# Nanobody substitutions against a lipoyl-binding domain

A methionine sits on a strand of the target, a lipoyl-binding domain-containing protein from Alphaproteobacteria, offering a nonpolar surface close to two glutamates.

Target sequence: MRASASGNNETHALVARAPMPGFVVAITVSPGQSVSAGMALMMIESMKLETIIRSPQDGIVDRIHVKEGESFEHDVVLVTLSKEGR

Starting nanobody: EVQLVESGGGLVQAGGSLRLFCAASGFTEYVYLDAWLRQAPGKRREWVALILRSGETAYAKSVKDRFTISRDNAKNTVSLQMNSLKPEDTAIYFCAKHYRLRGRLSGSWGQGTQVTVSS

Predicted structure:
């Protein structure tokens, strides 16, 4: 019985959010792909700076909410992850 | 428009090493990144390694600490050193470049080079 233990730590989708407005240069993962914390998810450009958006935790890529060449605002969800194996 | 040509693929035993090369030609205004991708039979193409204009690198989980991407700007080449190869590294390997042309983001991919790792 594990009803109350830690649902928000193990079963919730995790998100990688835009740290600043920008546009997508390259997407380096696909839905269904296993990733580890710190692994690159995509490369963006913001205010002429190139930045790698990295996975916040281990997980499986569930959904990618943007396309290469697409602009986005601050704090938009770029990638949703799920827990591996479940 | 950029053209990319991979070379260096082949058959190698598990535990072995191989070095891939990517030669680039054509006009670019600004290069964002160079990358290697691979596609195994029946699977989606996946990113393996990338190197930014700054020199910052990133690797797929499955190849980290075994593969190294490098760039030689004088020769206009990018390479992938692959060590400790495993049968699951068997794939067609493609190099890619993401760049700006006429103010727009563009990308080019080569035709690929086969890497086969026997057990």

All structures and binding changes here were predicted computationally, not measured. Residues are numbered sequentially along each chain, not by an antibody scheme.

That methionine, target M43, was initially covered by binder Y32 and L33 in CDR1 and L52 in CDR2. Framework W47 lay along target A26 to T28, and binder E56 paired with target R54. This nanobody was the first working design.

## 1. Y32W/Y59R

According to the model, Y32W/Y59R likely diminished binding greatly. Binder Y32 had rested against target V25, M43, E45 and E50 and hydrogen-bonded to E45, while Y59 in CDR2 only grazed target M39. The variant could not be placed reliably, and neither substitution could be blamed alone.

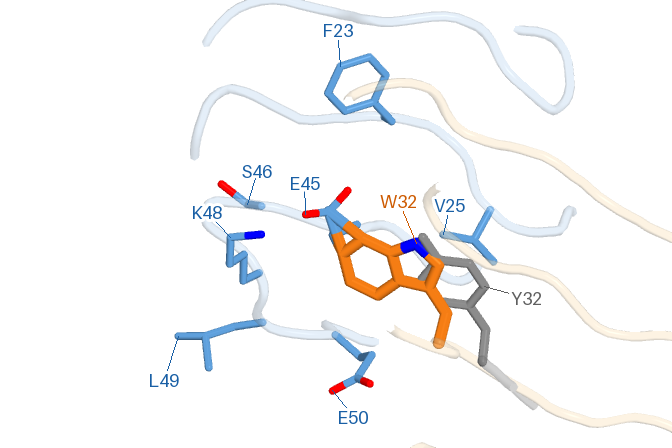
Y32W is shown with the old side chain gray, the new one orange and target residues, including V25, E45 and E50, blue. In every panel, a dashed line is a polar contact in that particular model; only those that persist from model to model count as bonds in the text.

## 2. L33W/H98I

Set against the working design, L33W/H98I was far inferior in predicted binding. Binder L33 had touched target M43, and H98 in CDR3 had contacted target A26 and hydrogen-bonded to the V25 backbone. No dependable complex emerged, perhaps because of the bulky tryptophan, the branched isoleucine or both.

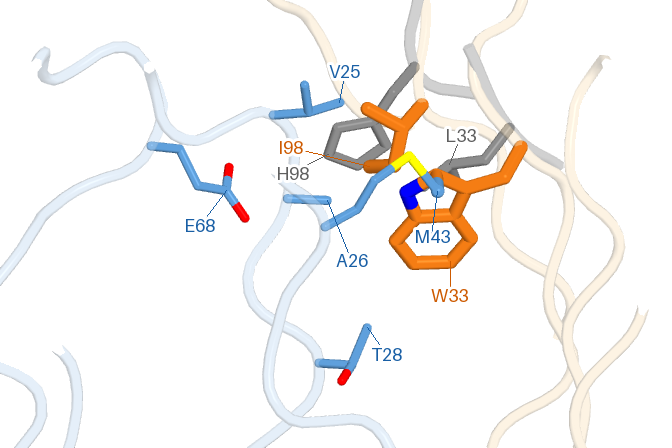
L33W/H98I is shown with target V25, A26 and M43.

## 3. H98A

With H98A, the binder was expected to grip more loosely than the working design. Alanine gave up the backbone hydrogen bond and the contact with target A26, and scarcely reached V25. A methyl group was probably too short for this stretch of strand.

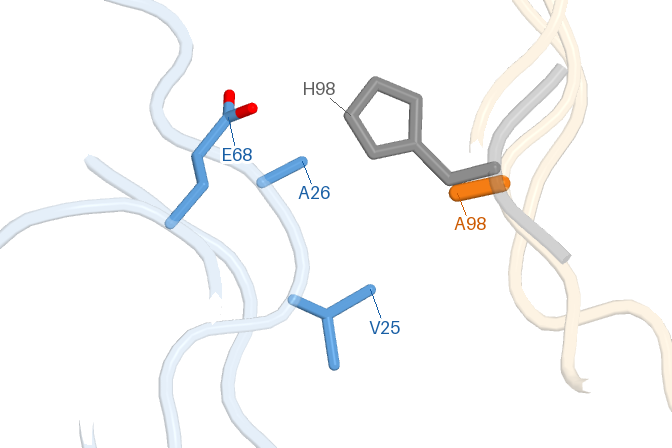
H98A is shown with target V25, A26 and E68.

## 4. Y32D

The model indicated that Y32D likely weakened binding severely. The tyrosine's broad contact gave way to an uncertain placement. Aspartate plausibly offered too little nonpolar surface to target M43 while bringing negative charge near E45 and E50.

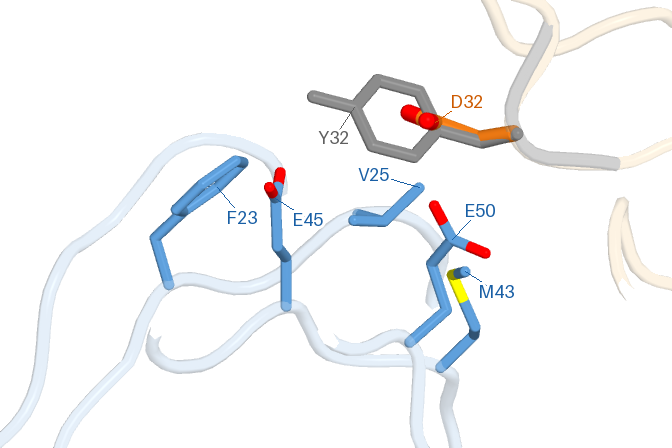
Y32D is laid onto the earlier pose beside target M43, E45 and E50.

## 5. Y32M/L50N

Compared with the working design, Y32M/L50N showed much poorer computed binding. Methionine replaced the ring over target M43, and asparagine replaced a CDR2 leucine that had brushed target T28 and I52. No reliable pose remained, and the effects of a flexible chain and an added polar group could not be separated.

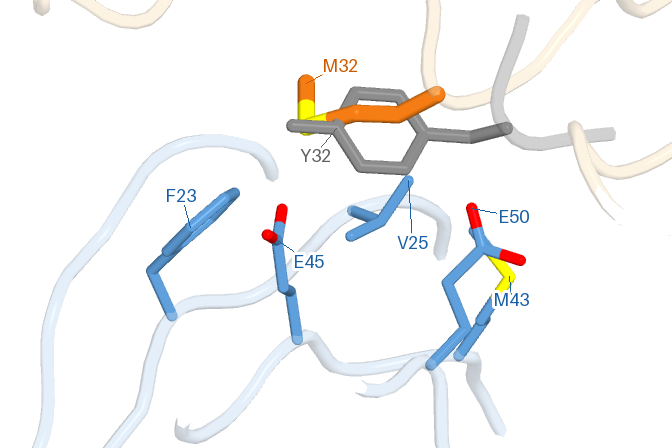
Y32M is shown with target V25, M43, E45 and E50.

## 6. L52Y

Once L52Y was made, the predicted grip became far looser. Leucine had fitted against target M43 and I52, whereas the tyrosine variant had no convincing placement. This nonpolar patch may have lacked room for a long, rigid ring.

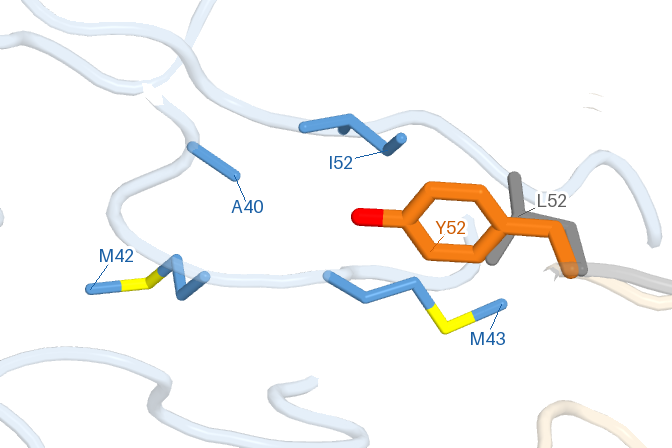
L52Y is laid onto the earlier pose beside target M43 and I52.

## 7. L105W

By the model's account, L105W likely diminished binding. The CDR3 leucine had leaned on target V25, and with tryptophan the binder's position became doubtful. The smaller aliphatic chain probably matched the valine better.

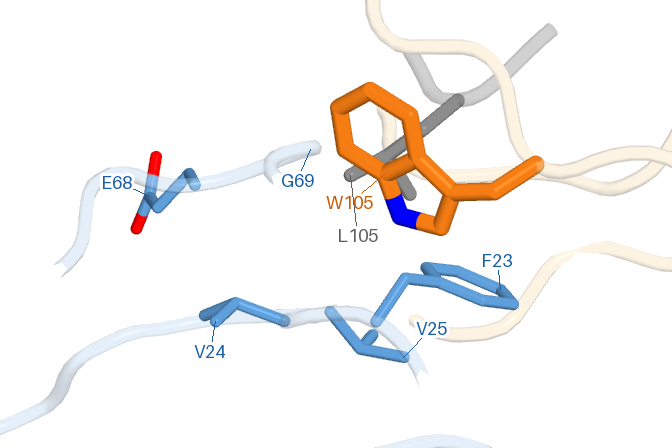
L105W is shown with target F23, V24 and V25.

## 8. H98L

Beside the working design, H98L was far inferior in modelled binding. No trustworthy pose replaced histidine's contacts with target V25 and A26. Together with the alanine result, this suggested that nonpolar bulk could not stand in for the flat, polar ring.

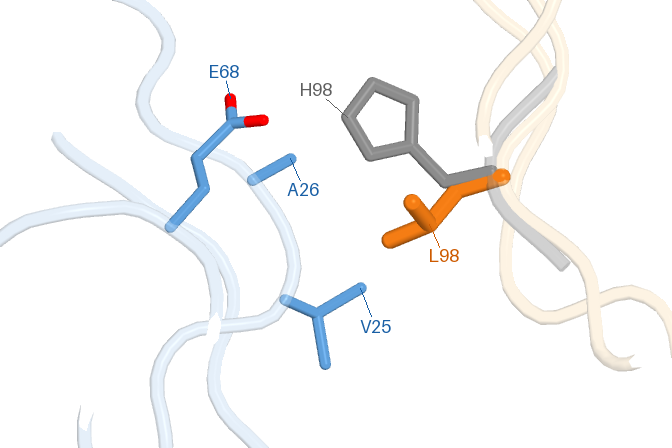
H98L is laid onto the earlier pose beside target V25 and A26.

## 9. R53N

With R53N, the binder was predicted to hold about as tightly as before. The CDR2 arginine had no steady partner, and asparagine only skimmed target E50, so little was apparently at stake in this design. R53 was retained.

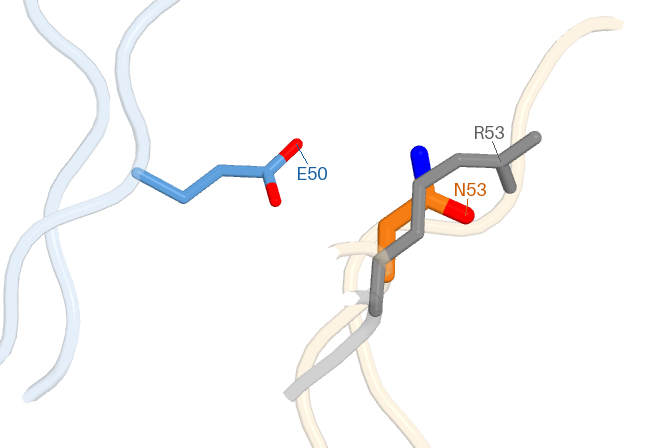
R53N is shown with target E50.

## 10. A58S

The model suggested that A58S likely enhanced binding. In CDR2, alanine had hardly reached target A40 and I52, but serine hydrogen-bonded to the A40 backbone, plausibly adding an anchor with little bulk. Binder R45 and W47 gained backbone hydrogen bonds to target S30 and Q33, respectively, and W47 met target V29, although H98 lost its bond to target V25. A58S entered the working design.

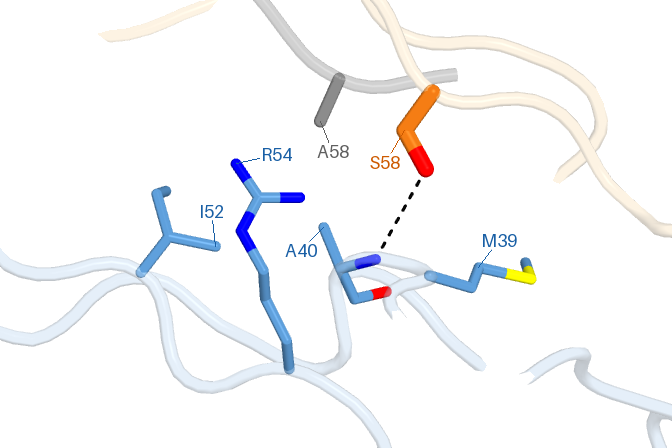
A58S is shown with target A40 and I52.

## 11. S58D

Against the new working design, S58D was indistinguishable in predicted binding. Aspartate exchanged the bond to target A40 for contact with I52 and a salt bridge to R54. The pose shifted, with binder Y32 leaving target M43 and gaining F23 and E45, among other changes. Gains and losses may have cancelled, and serine stayed.

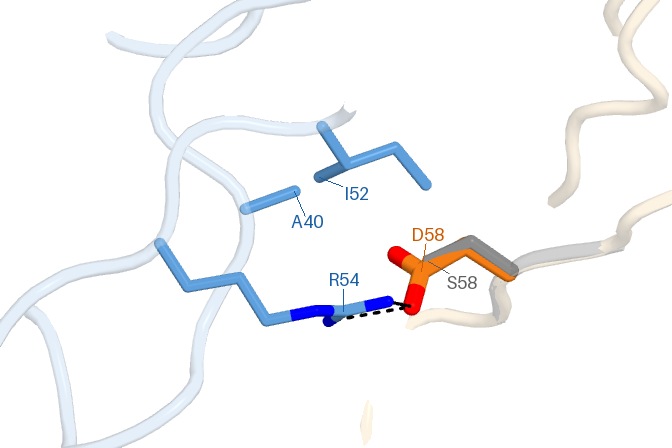
S58D is shown near target A40, I52 and R54, with the old binder laid onto the new pose.

## 12. Y30N/E56Q

After Y30N/E56Q, the expected grip was much weaker. Y30 in CDR1 had touched and hydrogen-bonded to target E50, and E56 in CDR2 had formed a salt bridge with target R54. The variant lacked a credible pose; shortening one side chain, neutralizing the other or both could have been responsible.

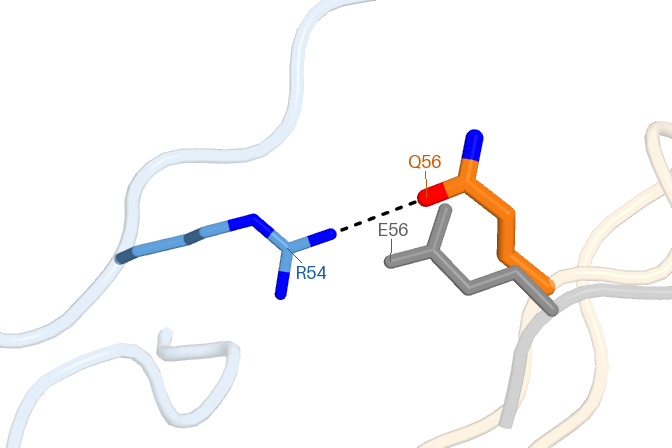
E56Q is shown with target R54.

## 13. E56I

According to the model, E56I likely reduced binding. The salt bridge to target R54 dwindled to a glancing contact, although binder L52 regained target M43. This single substitution suggested that negative charge opposite the arginine was useful.

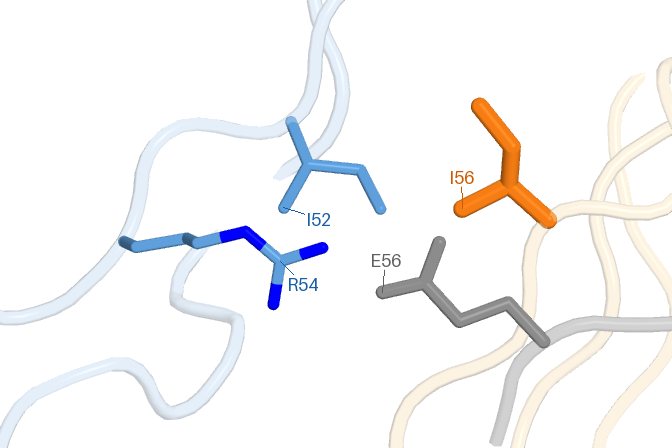
E56I is shown with target I52 and R54.

## 14. L52I

Set against the working design, L52I was superior in computed binding and was carried forward. Leucine had been contacting only target I52, while isoleucine reached M43 too, perhaps because its branching fitted the patch better. Binder Y32 and L33 gained packing on target E45 and M43, respectively, and the binder's T57 backbone bonded to target R54. The framework lost some contact with target I27, V29 and S30.

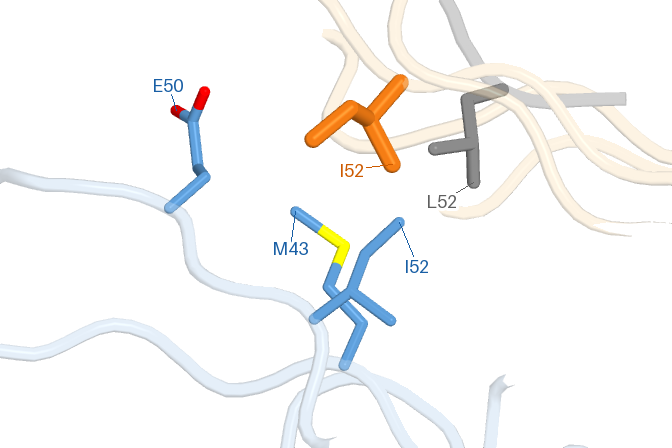
Binder L52I is shown with target M43, E50 and I52.

## 15. Y32I/T57I

Once Y32I/T57I was made, the binder was predicted to grip more tightly, and both substitutions were kept. Binder I32 still covered target M43 and E50 but relinquished V25 and E45, while I57 in CDR2 preserved the backbone bond to target R54.

Binder R53 formed a salt bridge with target E50 as Y30 let go of it. Framework K61 gained target S34 and V35, and binder H98 left target A26. The tyrosine was evidently dispensable in this setting, but neither substitution could be credited alone.

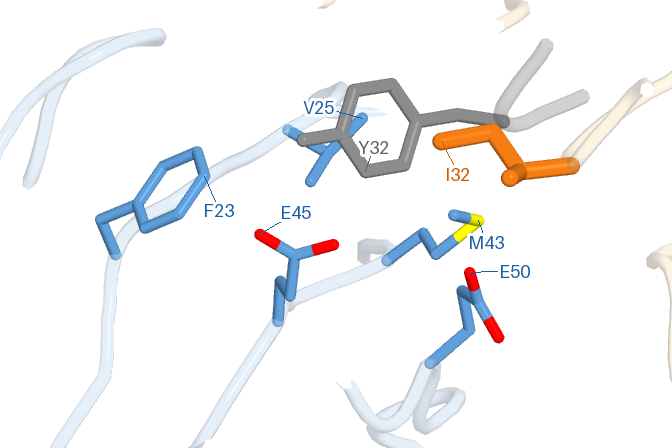
Y32I is shown with target V25, M43, E45 and E50.

## 16. I52V

The model indicated that binder I52V likely diminished binding. Valine still touched target M43 and I52, so its own partners did not explain the decline. Elsewhere, binder I57 lost its bond to target R54 and K61 lost target V35, among other shifts. The shorter chain may have seated CDR2 differently.

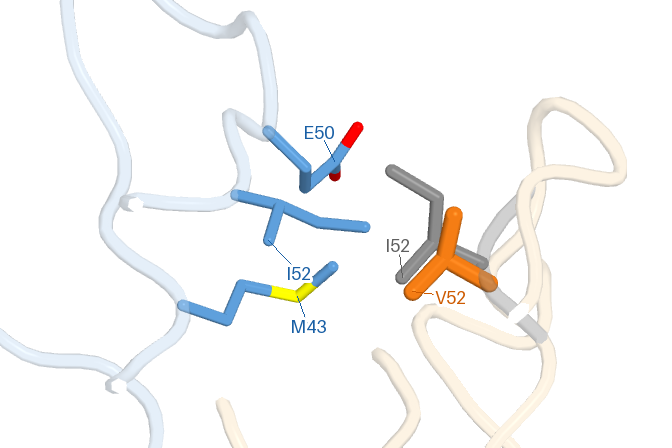
Binder I52V is shown with target M43, E50 and I52.

## 17. S58R

Compared with the working design, S58R was far inferior in predicted binding. Serine had nestled against target A40 and bonded to its backbone, but the arginine variant could not be positioned with confidence. Crowding or repulsion from target R54 were plausible causes.

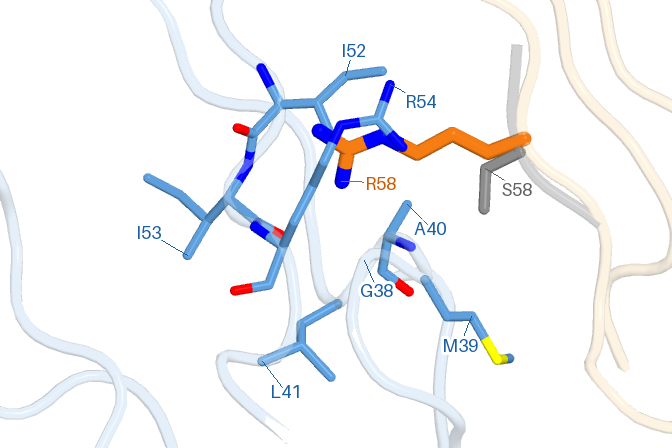
S58R is laid onto the earlier pose beside target A40, I52 and R54.

## The resulting design and the target's preferences

The best design carried Y32I/L52I/T57I/A58S. Its interface was confidently modelled, and its predicted binding was far better than at the start.

Final sequence: EVQLVESGGGLVQAGGSLRLFCAASGFTEYVILDAWLRQAPGKRREWVALIIRSGEISYAKSVKDRFTISRDNAKNTVSLQMNSLKPEDTAIYFCAKHYRLRGRLSGSWGQGTQVTVSS

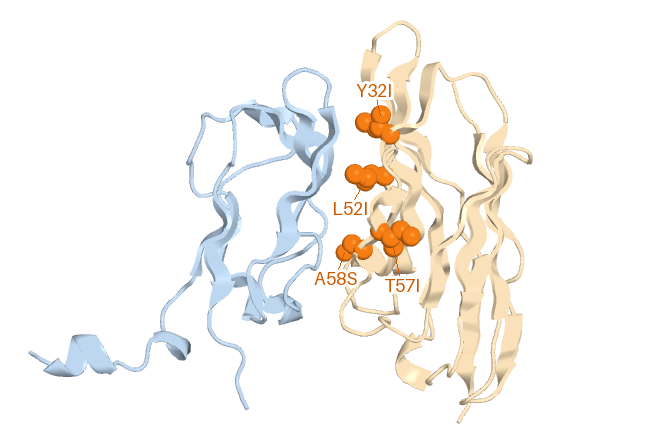
The final complex is shown with the target pale blue, the binder pale orange and side chains that differ from the start as orange spheres.

The predictions favored aliphatic cover for target M43 from binder I32, L33 and I52, the last also meeting target I52. Isoleucine at binder position 52 outperformed leucine and valine, while I32 was supported only alongside I57. Complementary charges surrounded this patch: binder E56, R53, R100 and K61 paired with target R54, E50, E45 and E84, respectively, though only the E56 bridge was probed alone.

The modelled interface also relied on the target backbone, with binder S58 bonding to A40 and framework W47 to I27. A small polar side chain suited position 58, and histidine at 98 and leucine at 105 were preferred beside target V25.

The predictions argued against large side chains at binder positions 52, 58 and 105, aspartate at 32, aliphatic replacements at 98 and giving up the acid at 56.